Designing a minibinder against SlyA

The binder covers a largely helical surface of SlyA, a transcriptional regulator from Eubacteriales. This surface brings together the target's N-terminal helix, its C-terminal helices and a few residues from the stretch between them. The binder has 75 residues and meets the target with two helices. Nothing here is measured: the structures are predicted, and each outcome reflects a computed assessment of the interface.

Target sequence: MKNIKSILLLRDLVDSYEAACKPICRSIKLSKTAFDILVFLTDNPEYDTAKDISKYRAIEPNKVSFNVERLVEEGYLERHSVPGDRRKIRLVCTEKVQAIMEQEREISEKFYSTVLEGLSDEDISRFEQYIEIICHNIEQLRHT

Starting binder sequence: MDEVLAIMALLIIYLMMQYKRLKEILKKSNNPEIREELKKDLKKVKAILGNLLSAAKSYLKKFIKEIKKKKRKKR

This is the structural model for those sequences.
Amino acid sequence: MKNIKSILLLRDLVDSYEAACKPICRSIKLSKTAFDILVFLTDNPEYDTAKDISKYRAIEPNKVSFNVERLVEEGYLERHSVPGDRRKIRLVCTEKVQAIMEQEREISEKFYSTVLEGLSDEDISRFEQYIEIICHNIEQLRHT
Amino acid sequence: MDEVLAIMALLIIYLMMQYKRLKEILKKSNNPEIREELKKDLKKVKAILGNLLSAAKSYLKKFIKEIKKKKRKKR
């Protein structure tokens, strides 16, 4: 019973977010993986290699390589070499990505609001206070 | 095992709350320096959310595979 409820909550969160993003993918004719790569690079500018994408988004390296090639061909990404590391290629989003990421941001914000619907500002503040107490206790453990 | 699923869901929801709170403060702020810091914070929270959602997806796939293995062994 507990396992089923925990699976449903986490699965519903993940599936609902991905479903909310699908219309963007269809309208710009990008695969879901290609779209996820653009979102990752936009949201994580310090992690800008194919290896970083594969690691942090759990995407197989060959899928990352294939989709990056397509994104470069379509003008969404540019490859920039790094002086001093001949194997490190940085991926830079072009201006073409800006409108897509604005749409993604709007969908994400609506998704968060829908998930939180029915929680008062007081409910949210109370949850934040619980987290602050836990963080303080964890910090005390670091000093011993 | 199910504690990990619950903890991941709670962390994702907590970060959604933080994002909503920061966005509301940004809408009310007119100070350019405060607005810039809020935008940086929003980006950080959104990046963490994206990474947690991706980690959750990967974990769910592994968890479902393990359940299927247990059902076959009990047969």

Each mutant is made from the best design so far and compared with it. All swaps are in the binder.

1. What happens with A6H/A47T/S54D/K57F? Result: The mutant ranks far worse. It has no reliable predicted pose, so only the old contacts offer clues. Binder Lys57 forms a salt bridge with target Glu18, which phenylalanine cannot do, and binder Ser54 hydrogen-bonds to the backbone of target Arg57. Disturbing either could matter, but no swap is tested alone.

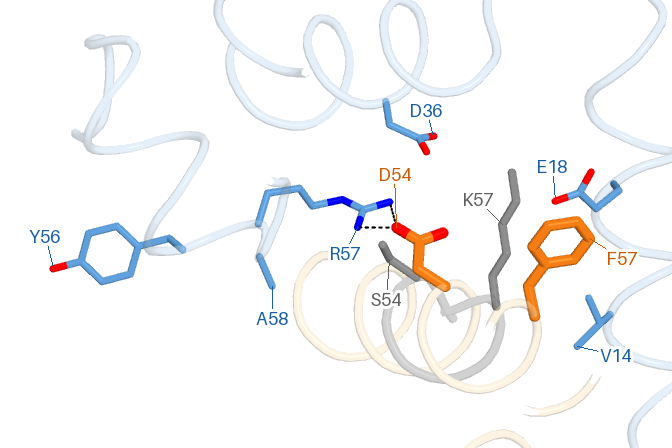
K57F and S54D near target Val14, Glu18, Asp36 and Arg57, with old side chains gray, new ones orange and target residues blue. Each close-up shows one of several predicted models, with close polar atoms joined by dashes; the description keeps to bonds found in a majority of the models.

2. How does A47V/A56L, in the second helix, fare? Result: It ranks far worse. Binder Ala47 lies against target Asp43, and binder Ala56 against target Leu10. The enlarged side chains may not fit these spaces, though the mutant's placement is too uncertain to show a clash.

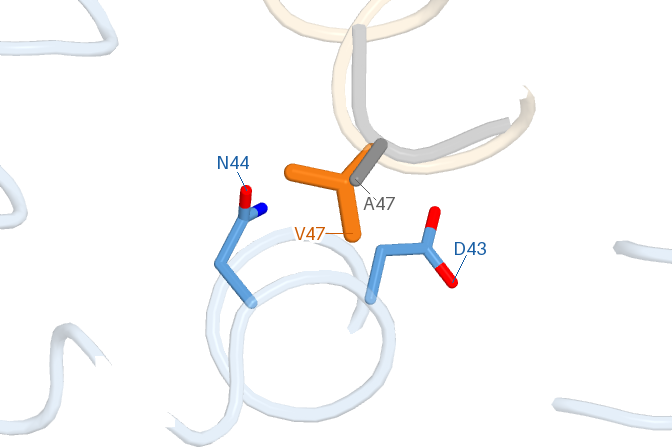
A47V, laid onto the earlier design's pose, beside target Asp43 and Asn44.

3. What does I12Y/Q18L/K23E do in the first helix? Result: The design ranks worse. No dependable pose emerges. Leucine cannot reproduce binder Gln18's hydrogen bond to target Glu128, and K23E puts a negative charge where lysine pairs with target Glu109. Both plausibly suit this acidic surface poorly, and the bulkier Tyr12 may contribute.

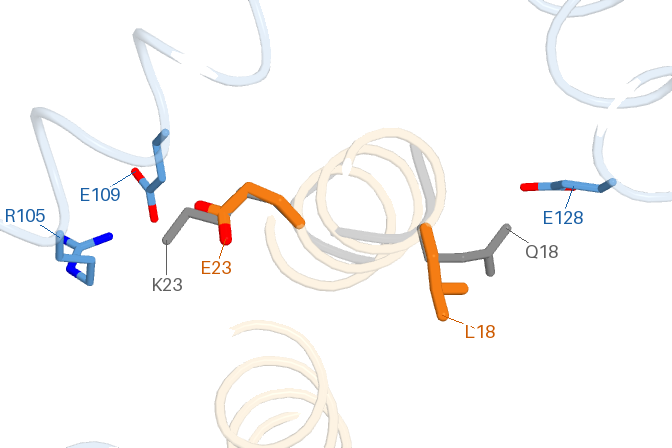
K23E and Q18L with target Arg105, Glu109 and Glu128.

4. What comes of I13L/M17Q/R21K/K23I? Result: This mutant ranks far worse. The prediction cannot place it with confidence. Binder Met17 rests on target Leu116, Ile124 and Phe127, an oily patch likely to disfavor polar glutamine. K23I also removes the charge that pairs with target Glu109. The other swaps are conservative, but cannot be cleared.

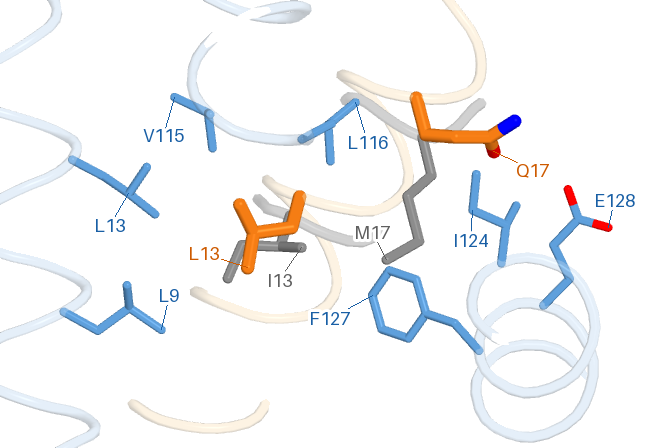
M17Q and I13L among target Leu13, Leu116, Ile124 and Phe127.

5. How does E24K/G50H compare? Result: It ranks better, and both swaps are carried forward. Binder Glu24 has no lasting target contact, whereas Lys24 forms a salt bridge with target Asp121. Binder Gly50 only grazes the target, but His50 hydrogen-bonds to target Tyr17, Asp43 and Glu104 and lies against Val39. Either gain might outweigh the lost bonds from binder Lys46 to target Asp43 and from binder Ser54 to the target backbone.

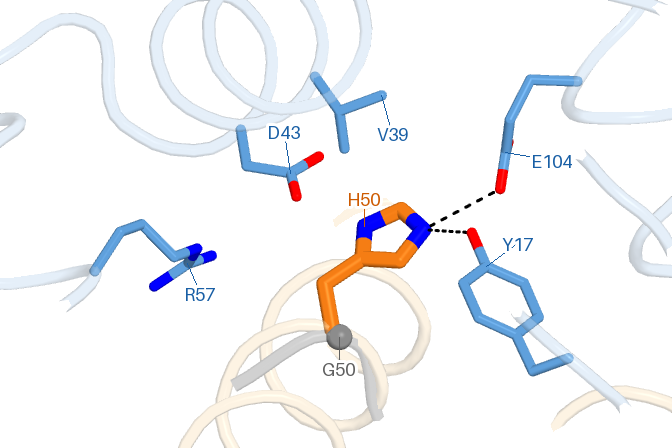
G50H with target Tyr17, Val39, Asp43 and Glu104.

6. What is the effect of I12Y/K20Q/A47F/L53V? Result: The mutant ranks far worse. Its pose is uncertain. Aromatic rings replace binder Ile12, next to target Leu13, and binder Ala47, next to target Asp43, so crowding is possible. Valine may also fall short of target Val14 and Tyr17, which binder Leu53 reaches.

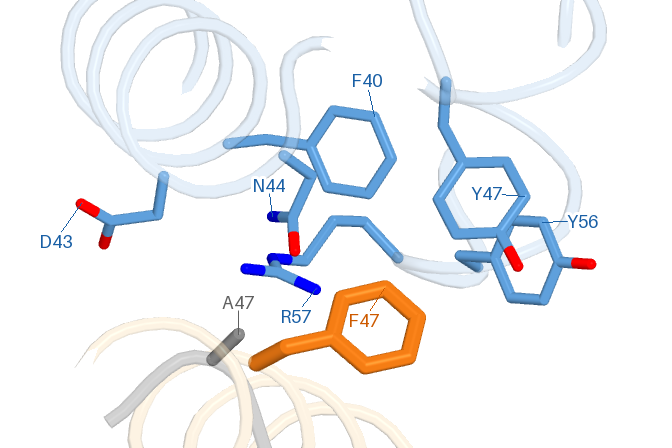
A47F near target Phe40, Asp43, Asn44 and Arg57.

7. What does Y19I do on its own? Result: It ranks worse. Binder Tyr19 hydrogen-bonds to target Glu109 and lies against target Tyr112, while the mutant has no trustworthy pose. Isoleucine offers neither a hydroxyl nor a ring. This single swap shows that the position matters, though not which feature matters more.

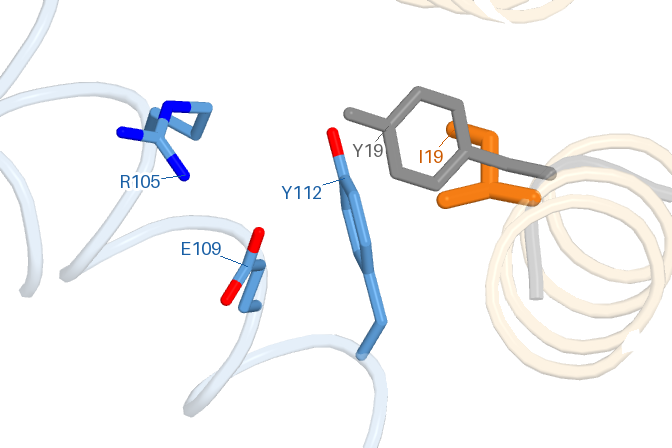
Y19I beside target Arg105, Glu109 and Tyr112.

8. Where does A9Y/M16L/K24D rank? Result: It ranks worse. Its position on the target is unresolved. Aspartate at binder position 24 would face target Asp121 with a like charge. Branched leucine may fit target Phe111, Tyr112 and Val115 less well than flexible Met16, and tyrosine may be too large where binder Ala9 meets target Leu9 and Leu10.

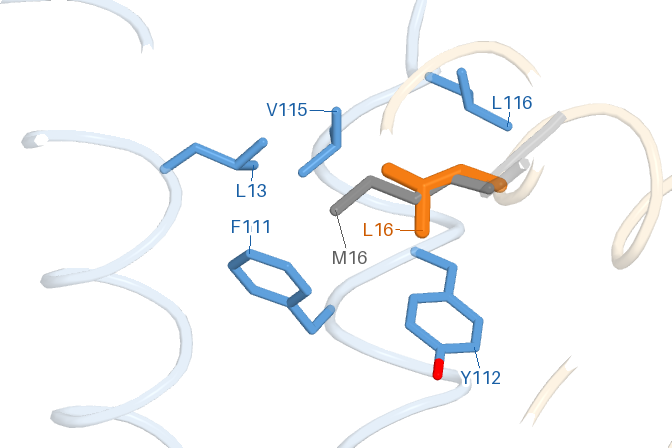
M16L among target Phe111, Tyr112, Val115 and Leu116.

9. What happens with M8I/K43R/H50N/S54Y? Result: The design ranks better, so all four swaps are carried forward. Binder Ser54 touches target Arg57, but Tyr54 also reaches target Tyr17 and hydrogen-bonds to target Asp36. Binder Asn50 keeps histidine's hydrogen bonds while losing its packing. Binder Ile8 meets target Leu10 as methionine does, and binder position 43 stays clear of the target. Tyrosine's longer reach is a plausible, unproven source of the gain.

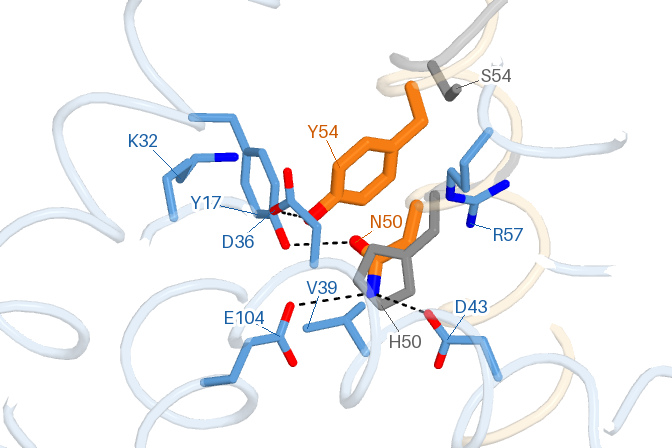
H50N and S54Y with target Tyr17, Asp36, Asp43, Arg57 and Glu104.

10. How does D2E/N51K fare? Result: It ranks far worse. Binder Glu2 keeps aspartate's contact with target Ile7 and adds Asn3. Binder Asn51, however, hydrogen-bonds to target Asn44 and Arg57, whereas Lys51 merely brushes that arginine, whose positive charge it shares. Binder Asn50 also loses its bond to target Glu104. Disruption of this polar network is the likelier explanation.

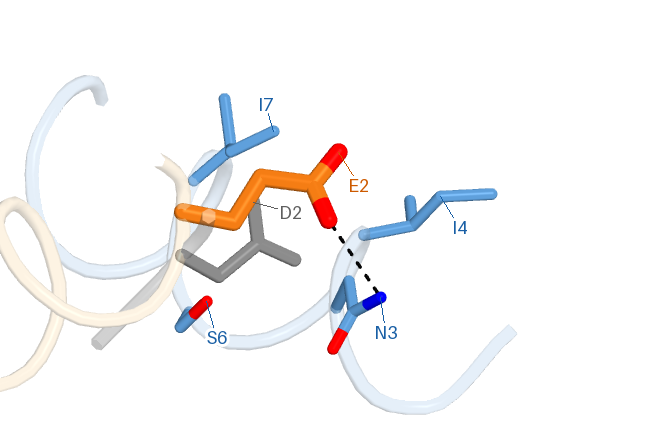
D2E beside target Asn3, Ser6 and Ile7.

11. What does A9L/Q18K/N50H bring? Result: This mutant ranks better and becomes the best design so far. Binder Leu9 presents more hydrophobic surface than alanine to target Leu9 and Leu10. Binder Lys18 turns a hydrogen bond with target Glu128 into a salt bridge. Binder His50 retains asparagine's hydrogen bonds and restores packing against target Val39 and Asp43. Any of these could help, and their shares are unknown.

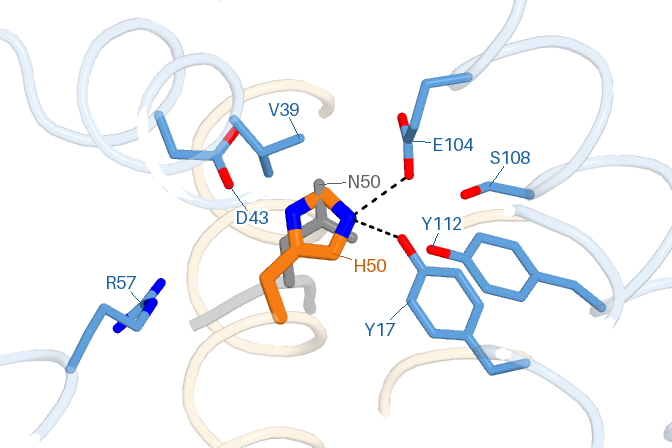
N50H with target Tyr17, Val39, Asp43 and Glu104.

12. What does K46M do on its own? Result: It ranks better and is kept. Binder Lys46 makes a salt bridge with target Glu104 and a hydrogen bond with target Ser108. Met46 gives these up and nestles against target Arg105, Ser108 and Tyr112, while binder His50 gains packing with Glu104. Nonpolar contact seems worth more here than the ion pair, perhaps partly because it removes a positive charge beside Arg105.

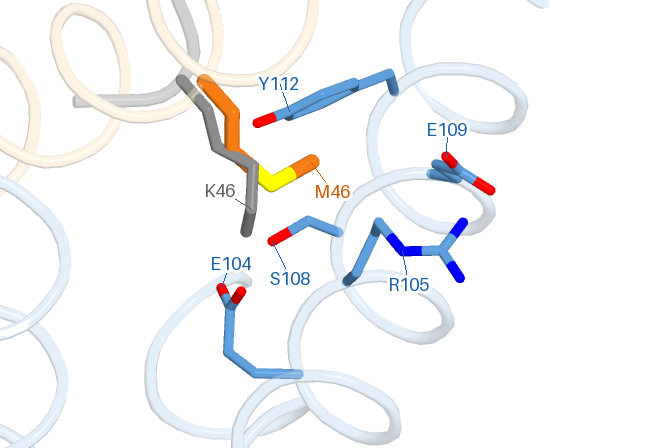
K46M among target Glu104, Arg105, Ser108 and Tyr112.

13. How does L5M/L53N/L60A compare? Result: The mutant ranks far worse. Binder Met5 keeps leucine's contacts and adds target Ser6. But binder Asn53 no longer rests on target Tyr17, and binder Ala60 exchanges leucine's contacts with target Leu10, Arg11 and Val14 for one with Ile7. Reduced hydrophobic coverage of the target's N-terminal helix probably explains the drop.

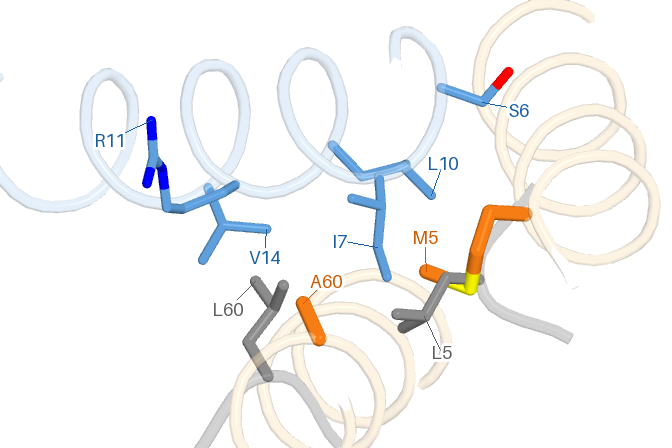
L5M and L60A along target Ser6, Ile7, Leu10, Arg11 and Val14.

14. What comes of Y19R/K23S? Result: It ranks far worse. Binder Arg19 still lies against target Glu109 and Tyr112, but without tyrosine's hydrogen bond. Binder Ser23 loses lysine's salt bridge to Glu109, and binder Met16 and Met46 shed some packing. Leaving Glu109 without these polar partners appears to cost more than any relief from removing lysine's charge near target Arg105.

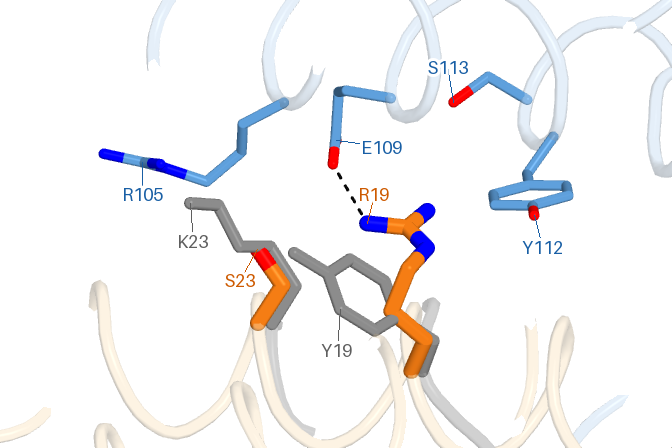
Y19R and K23S with target Arg105, Glu109 and Tyr112.

15. Where does M16W/K23L/L49D rank? Result: This one ranks far worse. Binder Trp16 keeps methionine's contacts and adds target Leu13. Binder Leu23 touches target Glu109 but cannot form the salt bridge, and binder Asp49 trades packing on target Tyr112 for a hydrogen bond. Binder Tyr54 also leaves target Asp36. Placing a charge against the hydrophobic patch may be costly, though no swap can be singled out.

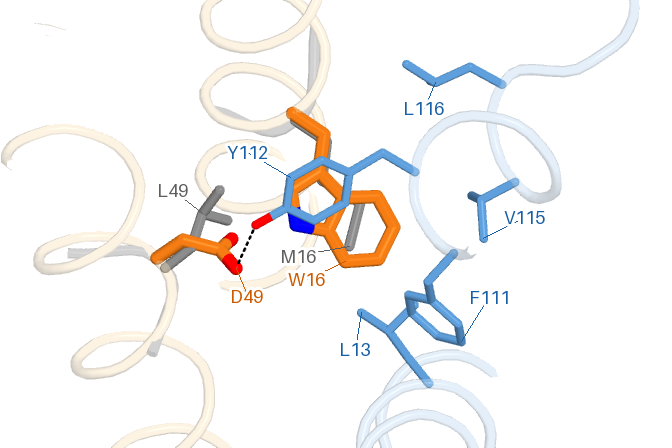
M16W and L49D with target Leu13, Phe111, Tyr112 and Val115.

16. What is the effect of Y19T/L60A? Result: The design ranks far worse. Binder Thr19 loses tyrosine's hold on target Glu109 and hardly reaches Tyr112. Binder Ala60 only skims the helix where leucine covers target Leu10, Arg11 and Val14. Both side chains are probably too short for their sites.

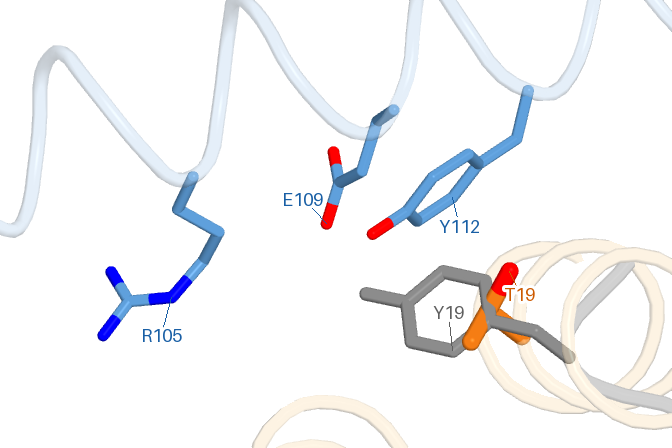
Y19T beside target Arg105, Glu109 and Tyr112.

17. What happens with E3T/I12H/K24R? Result: It ranks far worse. Binder position 3 has little contact either way, His12 meets target Leu13 as isoleucine does, and Arg24 preserves the salt bridge to target Asp121. Binder His50 loses its hydrogen bond to target Tyr17. Polar histidine may suit Leu13 poorly, but the contacts do not explain so large a drop.

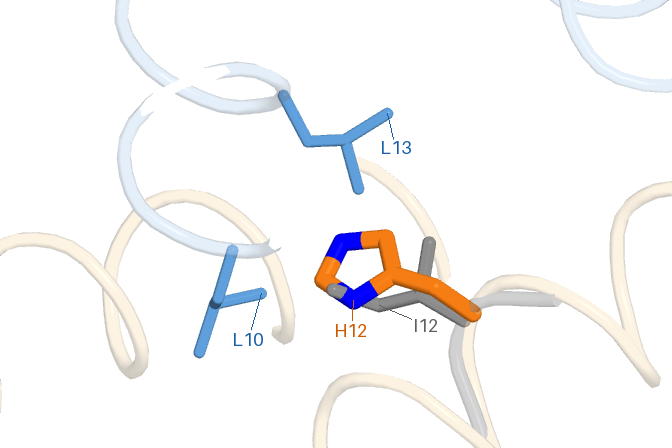
I12H next to target Leu10 and Leu13.

18. What does L53M do on its own? Result: It ranks about the same, so leucine stays. Binder Met53 keeps the contact with target Tyr17 and adds Leu13. Either of these similarly sized hydrophobic side chains seems to serve.

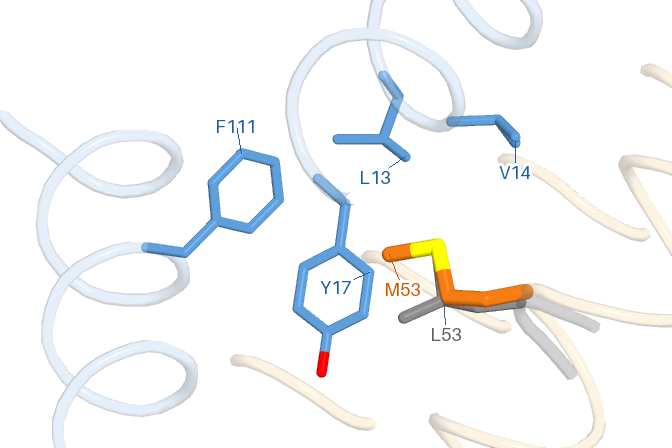
L53M with target Leu13, Val14, Tyr17 and Phe111.

The best design overall is mutant 12, which carries M8I/A9L/Q18K/E24K/K43R/K46M/G50H/S54Y relative to the start. It ranks far better than the starting binder, and its interface is predicted with confidence.

Final binder sequence: MDEVLAIILLLIIYLMMKYKRLKKILKKSNNPEIREELKKDLRKVMAILHNLLYAAKSYLKKFIKEIKKKKRKKR

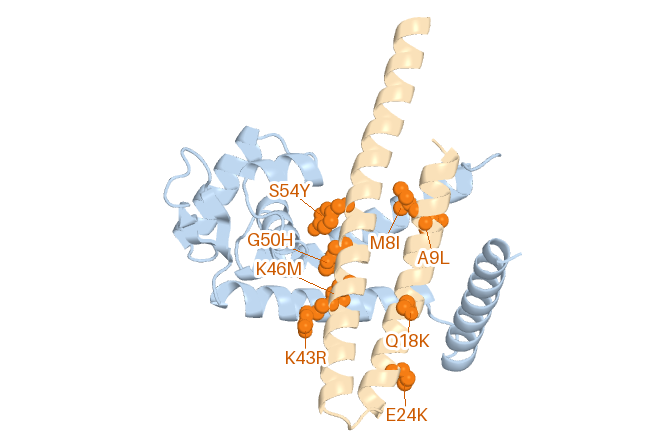
The final complex, with the target pale blue, the binder pale orange and side chains that differ from the start as orange spheres.

What does this target want from a binder? The predictions favor hydrophobic coverage of two regions. Binder Leu5, Ile8, Leu9, Ile12, Leu53 and Leu60 line the target's N-terminal helix, with methionine also accepted at 53. Binder Tyr14, Met16, Met17, Met46 and Leu49 cover the C-terminal surface around target Tyr112, Leu116 and Phe127.

Alongside these, the predictions favor positive side chains at binder positions 18, 21, 23, 24 and 57, facing target Glu128, Glu109, Asp121 and Glu18. They also favor hydrogen-bonding residues: binder Tyr19 for target Glu109, histidine or asparagine at 50 for target Tyr17, Asp43 and Glu104, Asn51 for target Asn44 and Arg57, and Tyr54 for target Asp36.

Single swaps directly support Tyr19 and Met46, while most other preferences are inferred from contacts and grouped swaps. On that evidence, the predictions argue against enlarging binder Ala47 or Ala56, shortening Tyr19 or Leu60, putting acids opposite the target's acids, and placing polar side chains at binder positions 12, 17, 49 or 53.